An arginine on a strand of a Rhodococcus thioesterase lay at the heart of this site, touched by four residues of the starting nanobody. Nearby, two target tryptophans offered nonpolar surface. All structures and binding outcomes here were computed, and none was measured.

Target sequence: MFERWRAVYDPKPWREVRPPRPVTIDVSAAMAHHGGRAANDLPLRVRAEGLDLDVQVPGLLHAWARTSRGEWLASCTFTIPTGNKLGSLEVTHWCPAAAVTAADQA

Starting binder: EVKLVESGGGLVQPGGSLRLSCAASGFISNFVIIGWYRQTPGKQRDLVADIFDEDDTDYGDSVKGRFTISRDNTKNTVYLQMNSLKPEDTAVYYCARYELGRTDGPQYWGQGTQVTVSS

Modelled complex:
């Protein structure tokens, strides 16, 4: 994954997670969006069939990468449901660290 | 509060071995890098080895092949096995902990343990 990224300082600006670890993803924090929250003016079909960003979902953490601003991103695979839960979209996405919480216990 | 306690330092002859231990207490996160740094007088602390998870390790060039870092998750302890020790390895060795997703560099340091390799 990071073969073309030379790490010359510590800690390395990238770390792999093997095997992938279970996490909880705050979808609204993970996905870039510009939208206002005009939900009351939206058709019921749009609210039902559009992706529901206001959820926390399980996911798998694969790696960490650091930005030039010093922040960390987490590569995660997770599934975003629609508002009515009848549809979904699986994504692999580099999320802000704040969107990702460890989920594993016993 | 996180505390890191180093042990295992001492005096050893060249070619000898030591094993350093770093026991962590206090709050422990699942997304941590734990590592060993060393410092000689007048120099900055240098990375010796670090470990993230079970199999993501990194080593300083001068210790590759001689030192091995390992982790015991049941004891919250990280080990540094130091083999084929040289006088150049003489330093104060510090355990350090960095929680990913927070800040740059290690946030928590131990008090240090002296390793002296002398003929």
């Amino acid at each position: 994954m990071f073969e073309r990224w030379r790490a010359v300082y510590d800690p390395k600006p990238w770390r792999e997670v093997r095997p992938p670890r279970p996490v909880t993803i705050d979808v609204s924090a993970a996905m870039a969006h510009h939208g206002g929250r005009a939900a009351n003016d939206l058709p019921l079909r749009v609210r039902a069939e559009g992706l529901d960003l206001d959820v926390q979902v399980p996911g798998l953490l694969h790696a960490w990468a650091r930005t030039s601003r010093g922040e960390w991103l987490a590569s995660c695979t997770f599934t975003i449901p629609t508002g009515n839960k009848l549809g979904s979209l699986e994504v692999t996405h580099w999320c802000p660290a704040a969107a990702v919480t460890a989920a594993d216990q016993a | 509060e996180v505390k890191l306690v180093e042990s295992g330092g001492g005096l050893v002859q060249p070619g000898g071995s030591l094993r350093l231990s770093c026991a962590a207490s206090g709050f422990i996160s699942n997304f941590v890098i734990i590592g060993w740094y060393r410092q000689t007088p007048g120099k900055q602390r240098d990375l010796v080895a670090d470990i993230f998870d079970e199999d993501d390790t990194d080593y300083g060039d001068s210790v590759k092949g001689r030192f091995t870092i390992s982790r015991d998750n049941t004891k919250n302890t990280v080990y540094l096995q130091m083999n084929s020790l040289k006088p150049e390895d003489t330093a104060v060795y510090y355990c350090a902990r960095y929680e990913l997703g927070r800040t740059d560099g290690p946030q928590y340091w131990g008090q240090g343990t002296q390793v002296t390799v002398s003929s």

That arginine was Arg15, with numbering sequential along each chain. Every mutation was made in the binder, on the best design so far, called the baseline. The residues that mutated positions touched were the target's.

## Mutant 1

Leucine in place of Phe52 came with proline in place of Leu100. Phe52 had touched target Arg15, Val17 and Trp64, and Leu100 had touched Trp64 and Trp72. Scoring the pair suggested poorer binding. No reliable pose emerged, and neither mutation could be singled out.

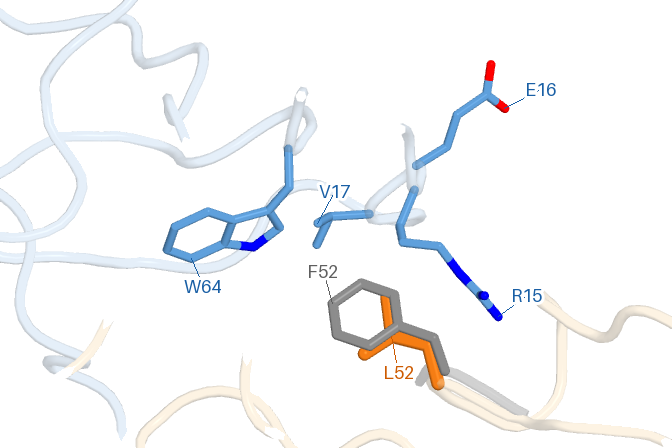
Leucine in place of Phe52, overlaid on the earlier pose, with the old side chain gray, the new orange, and target Arg15, Glu16, Val17 and Trp64 blue. Each close-up shows one of several predicted models, with close polar atoms joined by dashes; the text counts only contacts that most of the models share.

## Mutant 2

This mutant put threonine in place of Phe31, leucine in place of Ile33 and tyrosine in place of Asp56. Phe31 had rested on a patch around Trp64, Ile33 had touched Pro11 and Arg15, and Asp56 had salt-bridged Lys12 and Arg15. Predicted affinity declined. Without a dependable pose, lost packing and charge pairing were only possible explanations.

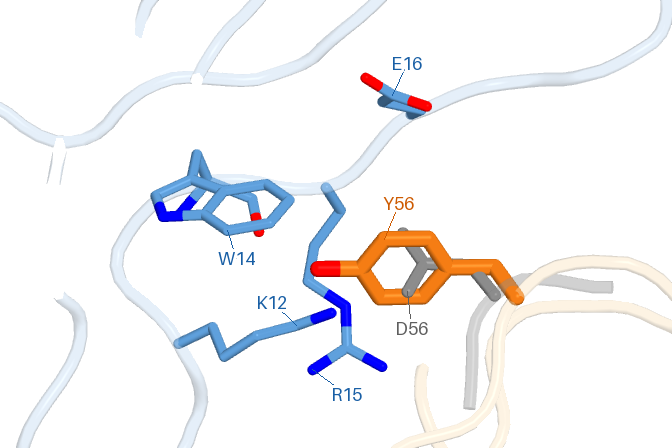
Tyrosine in place of Asp56, overlaid on the earlier pose near target Lys12 and Arg15.

## Mutant 3

Asparagine in place of Asp56 removed the charge facing Lys12 and Arg15. The computed effect was roughly neutral, and the baseline stayed. In a shifted pose, Asn56 still hydrogen-bonded to Arg15, while binder Arg102 reached the target backbone, perhaps offsetting the lost salt bridges.

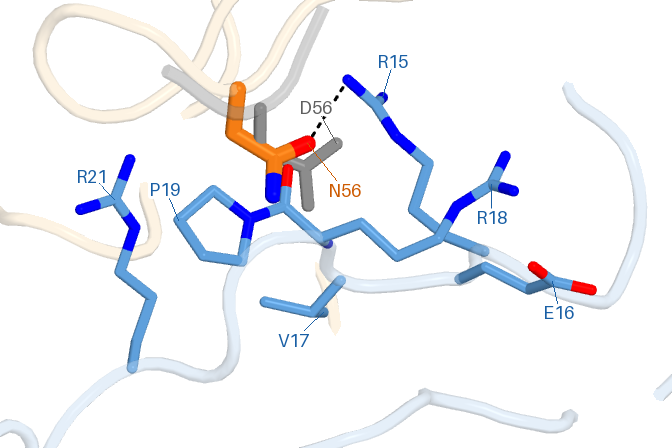
Asparagine in place of Asp56 near target Arg15, with the old binder overlaid on the new pose.

## Mutant 4

Leucine in place of Pro106 and aspartate in place of Gln107 changed two CDR3 residues that lacked steady target contacts. With both present, the modelled hold tightened greatly, and this became the baseline.

Asp107 formed a salt bridge with Arg66, while Leu106 made no lasting contact. The pose shifted, bringing binder Tyr37 onto target Pro11 and binder Gln44 onto target Tyr9. The new charge pair probably helped, although removing proline could also have reshaped the loop.

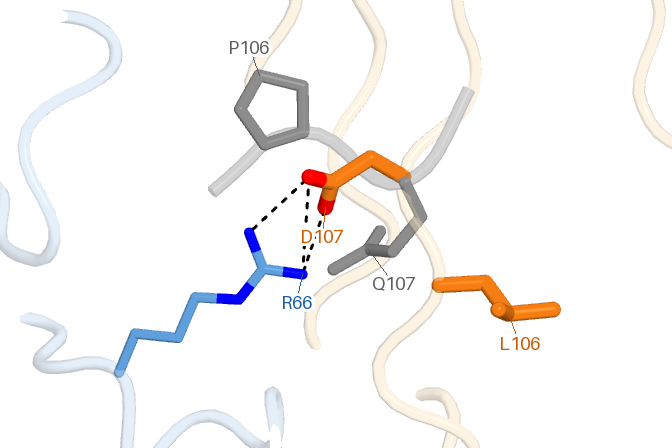
Aspartate in place of Gln107 and leucine in place of Pro106, with target Arg66 and the old binder overlaid on the new pose.

## Mutant 5

Arginine in place of Phe52 replaced a ring lying against Val17, Arg21 and Leu61. Scoring suggested much poorer binding. No trustworthy pose was found, but a positive charge plausibly suited this nonpolar, arginine-flanked patch badly.

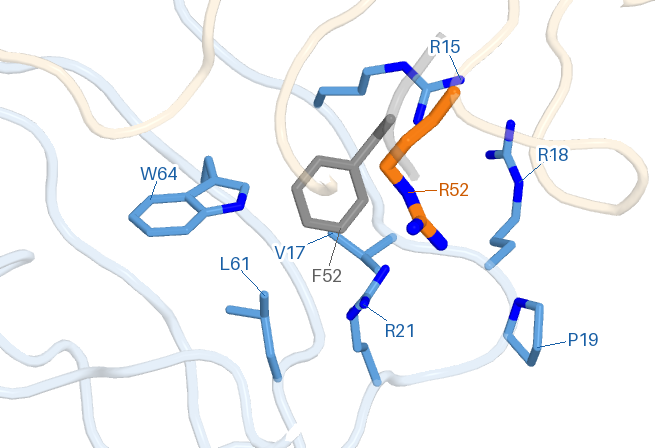
Arginine in place of Phe52, near target Val17, Arg21 and Leu61.

## Mutant 6

Methionine in place of Phe31 accompanied tryptophan in place of Asp56. Phe31 had contacted Arg21, Val23, Trp64 and Val100 through Ala102, while Asp56 had paired with Arg15. Predicted affinity fell sharply. Met31 kept only Trp64, and Trp56 retained backbone hydrogen bonding without the salt bridge. Either loss could have mattered.

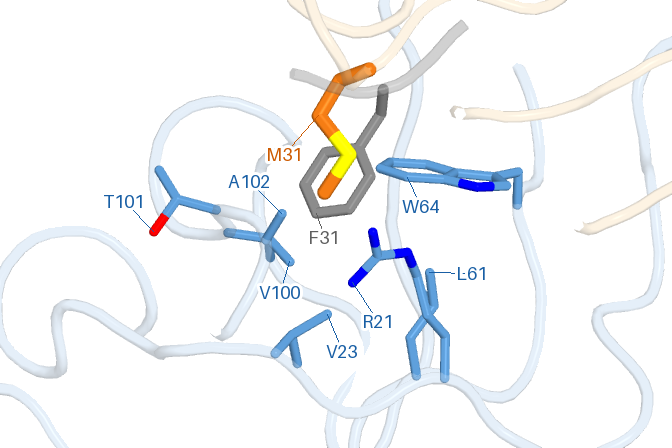
Methionine in place of Phe31, near target Val23, Trp64 and Ala102.

## Mutant 7

Isoleucine in place of Thr57 and asparagine in place of Asp58 altered residues that only grazed Arg15 and Arg18. The computed effect was unfavorable. Both remained peripheral, but binder Asp50, Phe52 and Asp56 each lost a packing contact, suggesting a disturbed CDR2 loop.

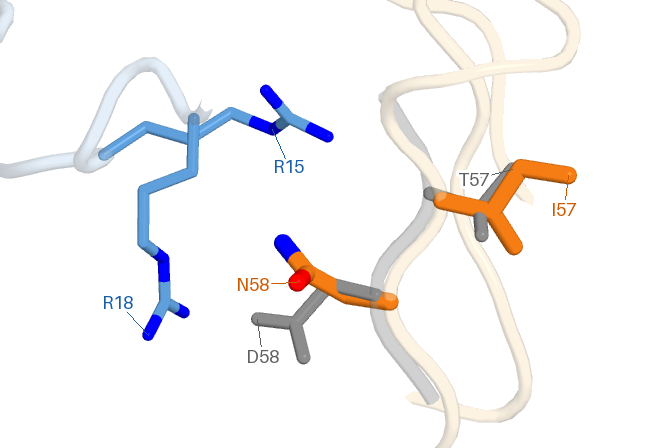
Isoleucine in place of Thr57 and asparagine in place of Asp58, near target Arg15 and Arg18.

## Mutant 8

Glutamate in place of Asn30 came with threonine in place of Asp53. Asn30 had brushed Ala102, and Asp53 had salt-bridged Arg21. With these present, the modelled hold loosened greatly. Glu30 settled against Ala102, but Thr53 scarcely reached Arg21, making the broken charge pair the likelier cause.

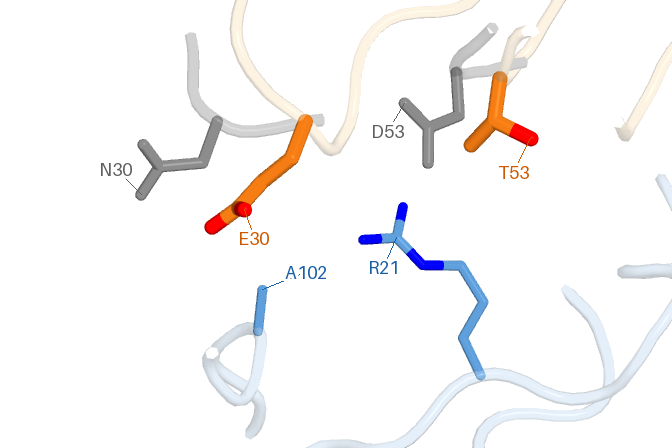
Glutamate in place of Asn30 and threonine in place of Asp53 near target Ala102 and Arg21, with the old binder overlaid on the new pose.

## Mutant 9

Asparagine in place of Asp107 changed the partner of Arg66. Scoring suggested far poorer binding. Asn107 hardly touched Arg66, and binder Gln44 lost target Tyr9. Because asparagine is nearly aspartate's shape but uncharged, this single mutation pointed to the charge itself.

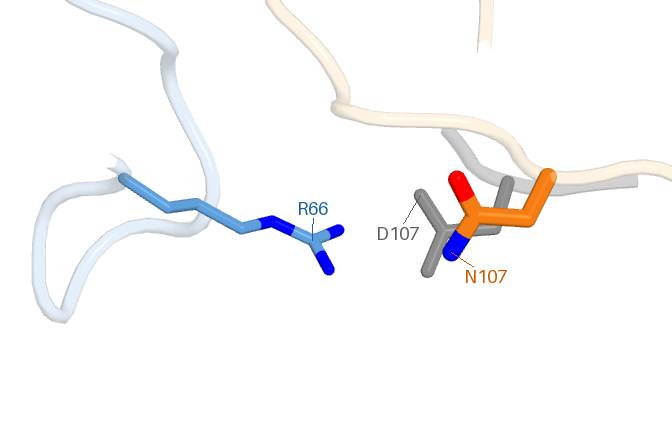
Asparagine in place of Asp107, near target Arg66.

## Mutant 10

This mutant carried arginine in place of Asn30, isoleucine in place of Thr57 and tryptophan in place of Tyr98. The first two positions had made only glancing contacts, while Tyr98 had rested on Pro11. Predicted affinity declined. Arg30 packed against Ala102 and Trp98 added Trp72, but binder Phe52 lost target Val17 and Leu61, possibly outweighing those gains.

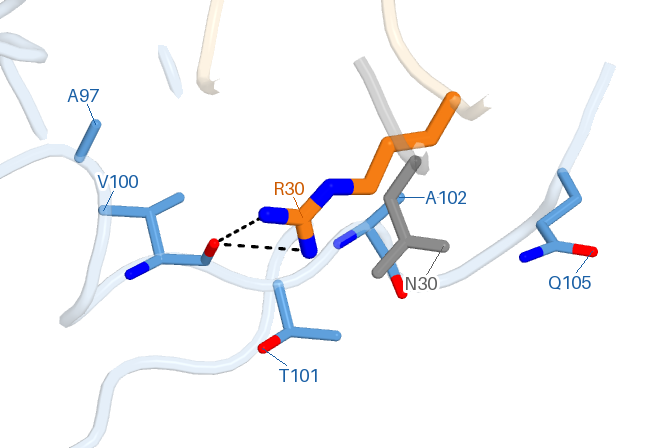
Arginine in place of Asn30, near target Thr101 and Ala102.

## Mutant 11

Glutamate in place of Ile33 joined glycine in place of Phe52 and isoleucine in place of Leu106. Ile33 had touched Arg15, Phe52 had covered the Val17 patch, and Leu106 had no steady partner. The computed effect was strongly unfavorable. No convincing pose remained, conceivably because two nonpolar contacts had been stripped away together.

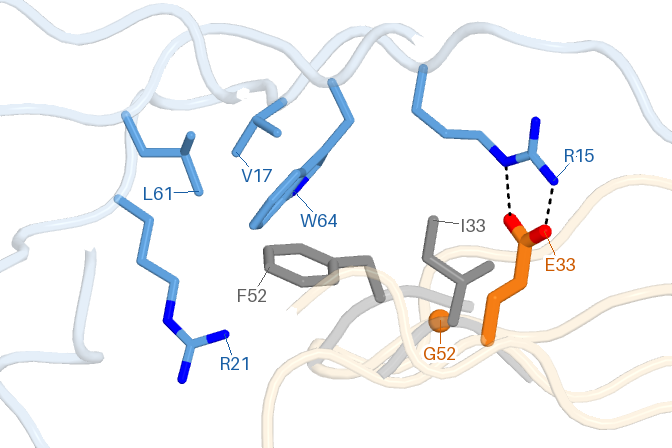
Glycine in place of Phe52 and glutamate in place of Ile33, near target Arg15 and Val17.

## Mutant 12

The mutations were aspartate in place of Asn30, arginine in place of Asp58 and proline in place of Leu100. Asn30 had skimmed Ala102, Asp58 had grazed Arg15 and Arg18, and Leu100 had touched both tryptophans. With all three present, the modelled hold tightened, giving a new baseline.

Asp30 packed against Ala102, and Arg58 against Arg15 despite their like charges. Pro100 kept Trp64 and Trp72 and may have stiffened CDR3. Credit could not be divided, but proline's presence here cast suspicion on Leu52 in the first mutant.

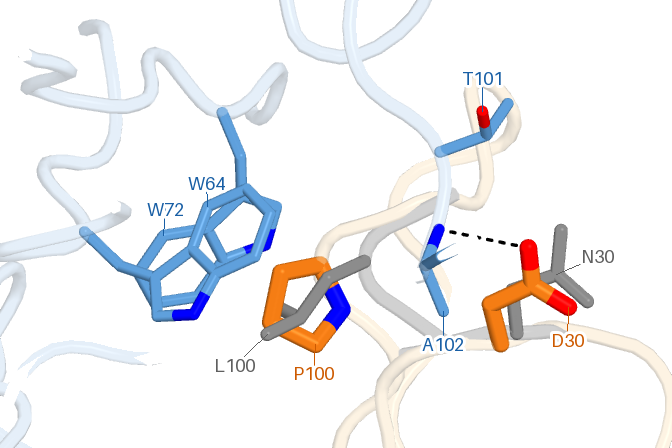
Proline in place of Leu100 and aspartate in place of Asn30, near target Trp64, Trp72 and Ala102.

## Mutant 13

Methionine in place of Ile34 changed a residue with no persistent target contact. Scoring suggested essentially unchanged binding, and the baseline stayed. Met34 found no partner either, which probably explained the result.

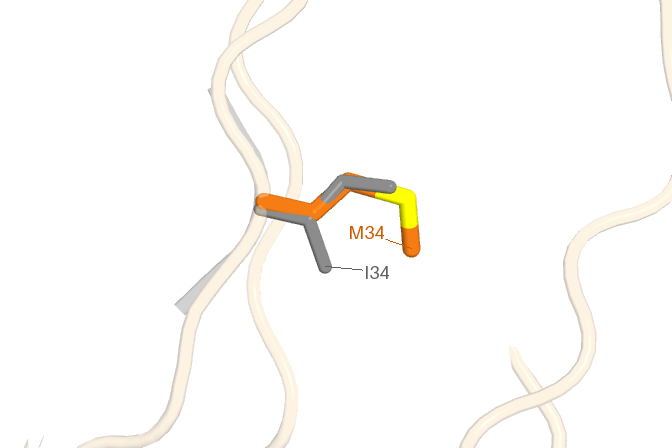
Methionine in place of Ile34, with no target residue close enough to draw.

## Mutant 14

This mutant had tyrosine in place of Asp30, phenylalanine in place of Asp56 and aspartate in place of Gly105. The originals had, respectively, touched Ala102, paired with Arg15 and made a backbone hydrogen bond with Arg66. Predicted affinity dropped steeply. Both rings found packing partners, but the salt bridge and the Arg66 hydrogen bond vanished, apparently a poor trade.

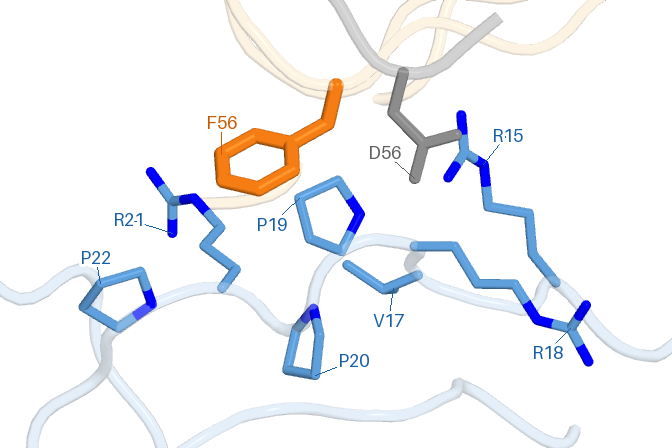
Phenylalanine in place of Asp56, near target Arg15, Val17 and Arg21.

## Mutant 15

Glutamine in place of Phe52, tryptophan in place of Asp56 and phenylalanine in place of Pro100 altered contacts with the Val17 patch, Arg15 and the tryptophan pair. The computed effect was highly unfavorable. No credible pose was available to explain it.

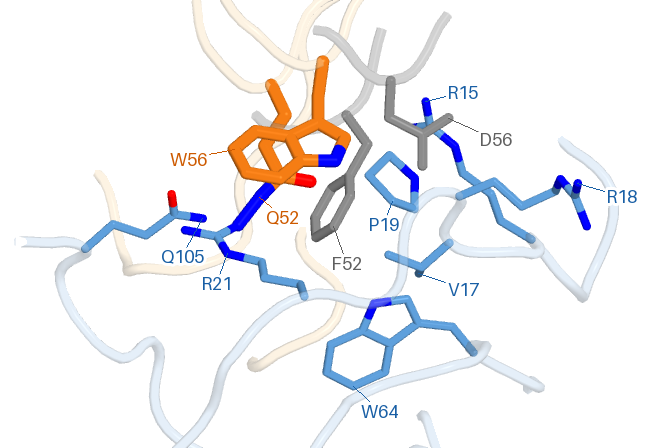
Tryptophan in place of Asp56 and glutamine in place of Phe52, near target Arg15, Val17 and Trp64.

## Mutant 16

Isoleucine in place of Thr57, which lightly touched Arg15, now appeared alone. With it present, the modelled hold loosened. Ile57 remained marginal, but binder Phe52 lost target Leu61 and binder Asp56 lost target Val17. Phe52 had also lost Leu61 in both earlier mutants containing Ile57, suggesting an indirect effect on CDR2.

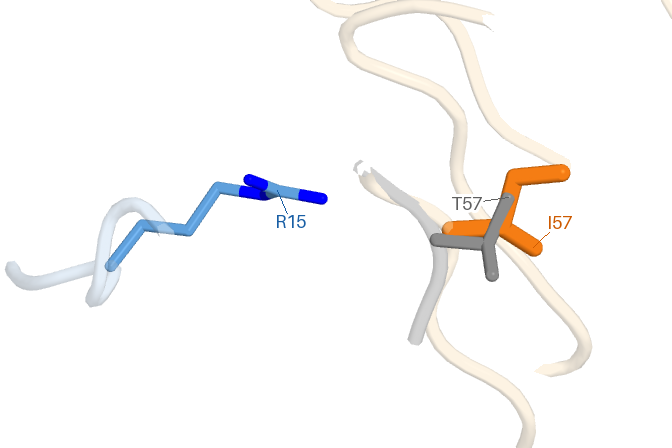
Isoleucine in place of Thr57, near target Arg15.

## Mutant 17

Isoleucine in place of Tyr98 replaced a ring resting on Pro11. Scoring suggested better binding, and this became the baseline. Ile98 kept Pro11 and added Trp72, so a compact nonpolar side chain seemed to fit well between them.

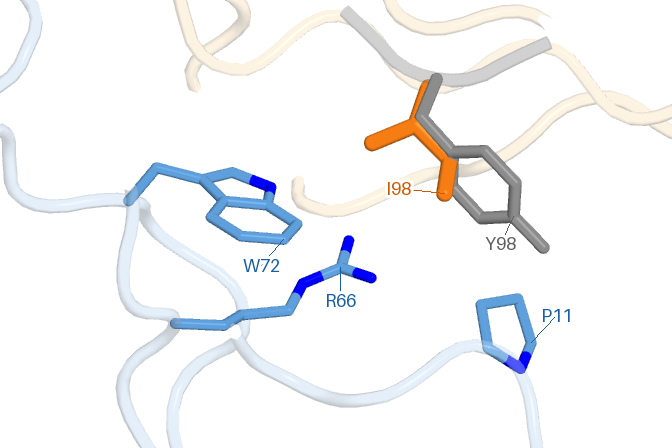
Isoleucine in place of Tyr98, near target Pro11, Arg66 and Trp72.

## Mutant 18

Glutamate in place of Asp56 came with aspartate in place of Thr57 and valine in place of Thr103. Asp56 had salt-bridged Arg15, while the threonines had brushed Arg15 and Glu71, respectively. Predicted affinity declined greatly. Glu56 kept backbone hydrogen bonds but lost the bridge, Asp57 had no steady contact, and Val103 stayed peripheral. Glutamate's extra length may have misplaced the charge, though its effect was not isolated.

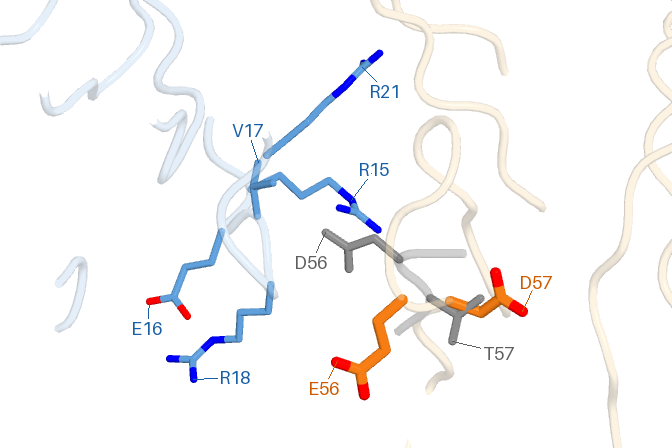
Glutamate in place of Asp56 and aspartate in place of Thr57, near target Arg15 and Arg18.

## What this target wanted

Mutant 17 was the best overall, with a confidently modelled interface and far better predicted binding than the start. It had accumulated Asp30, Arg58, Ile98, Pro100, Leu106 and Asp107.

Final binder: EVKLVESGGGLVQPGGSLRLSCAASGFISDFVIIGWYRQTPGKQRDLVADIFDEDDTRYGDSVKGRFTISRDNTKNTVYLQMNSLKPEDTAVYYCARIEPGRTDGLDYWGQGTQVTVSS

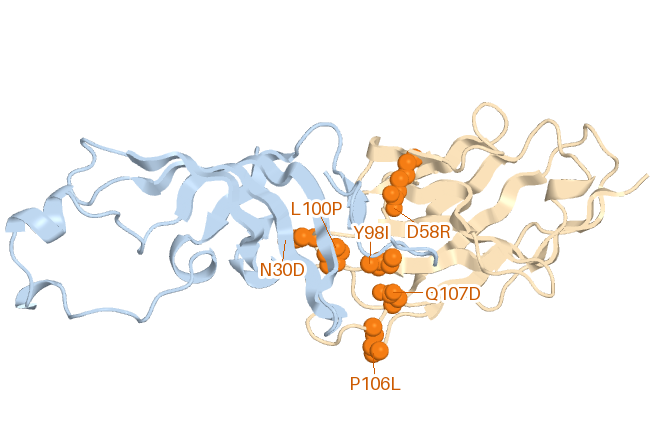
The final complex, with the target pale blue, the binder pale orange and side chains differing from the start as orange spheres.

The predictions favored binder aspartates facing the target's arginines: Asp50 and Asp56 at Arg15, Asp53 and Asp55 at Arg21, and Asp107 at Arg66. The evidence for charge was strongest at 107, whereas position 56 tolerated asparagine in the starting design.

They also favored nonpolar packing, with binder Phe31 and Phe52 around target Trp64, a compact residue at 98 against target Pro11 and Trp72, and proline or leucine at 100 against both tryptophans.

The computed outcomes argued against neutralizing Asp107, or placing arginine at 52 or isoleucine at 57. Replacing Phe31 or Asp53 and enlarging residue 56 also looked worth avoiding, although those mutations were only seen in combination with others.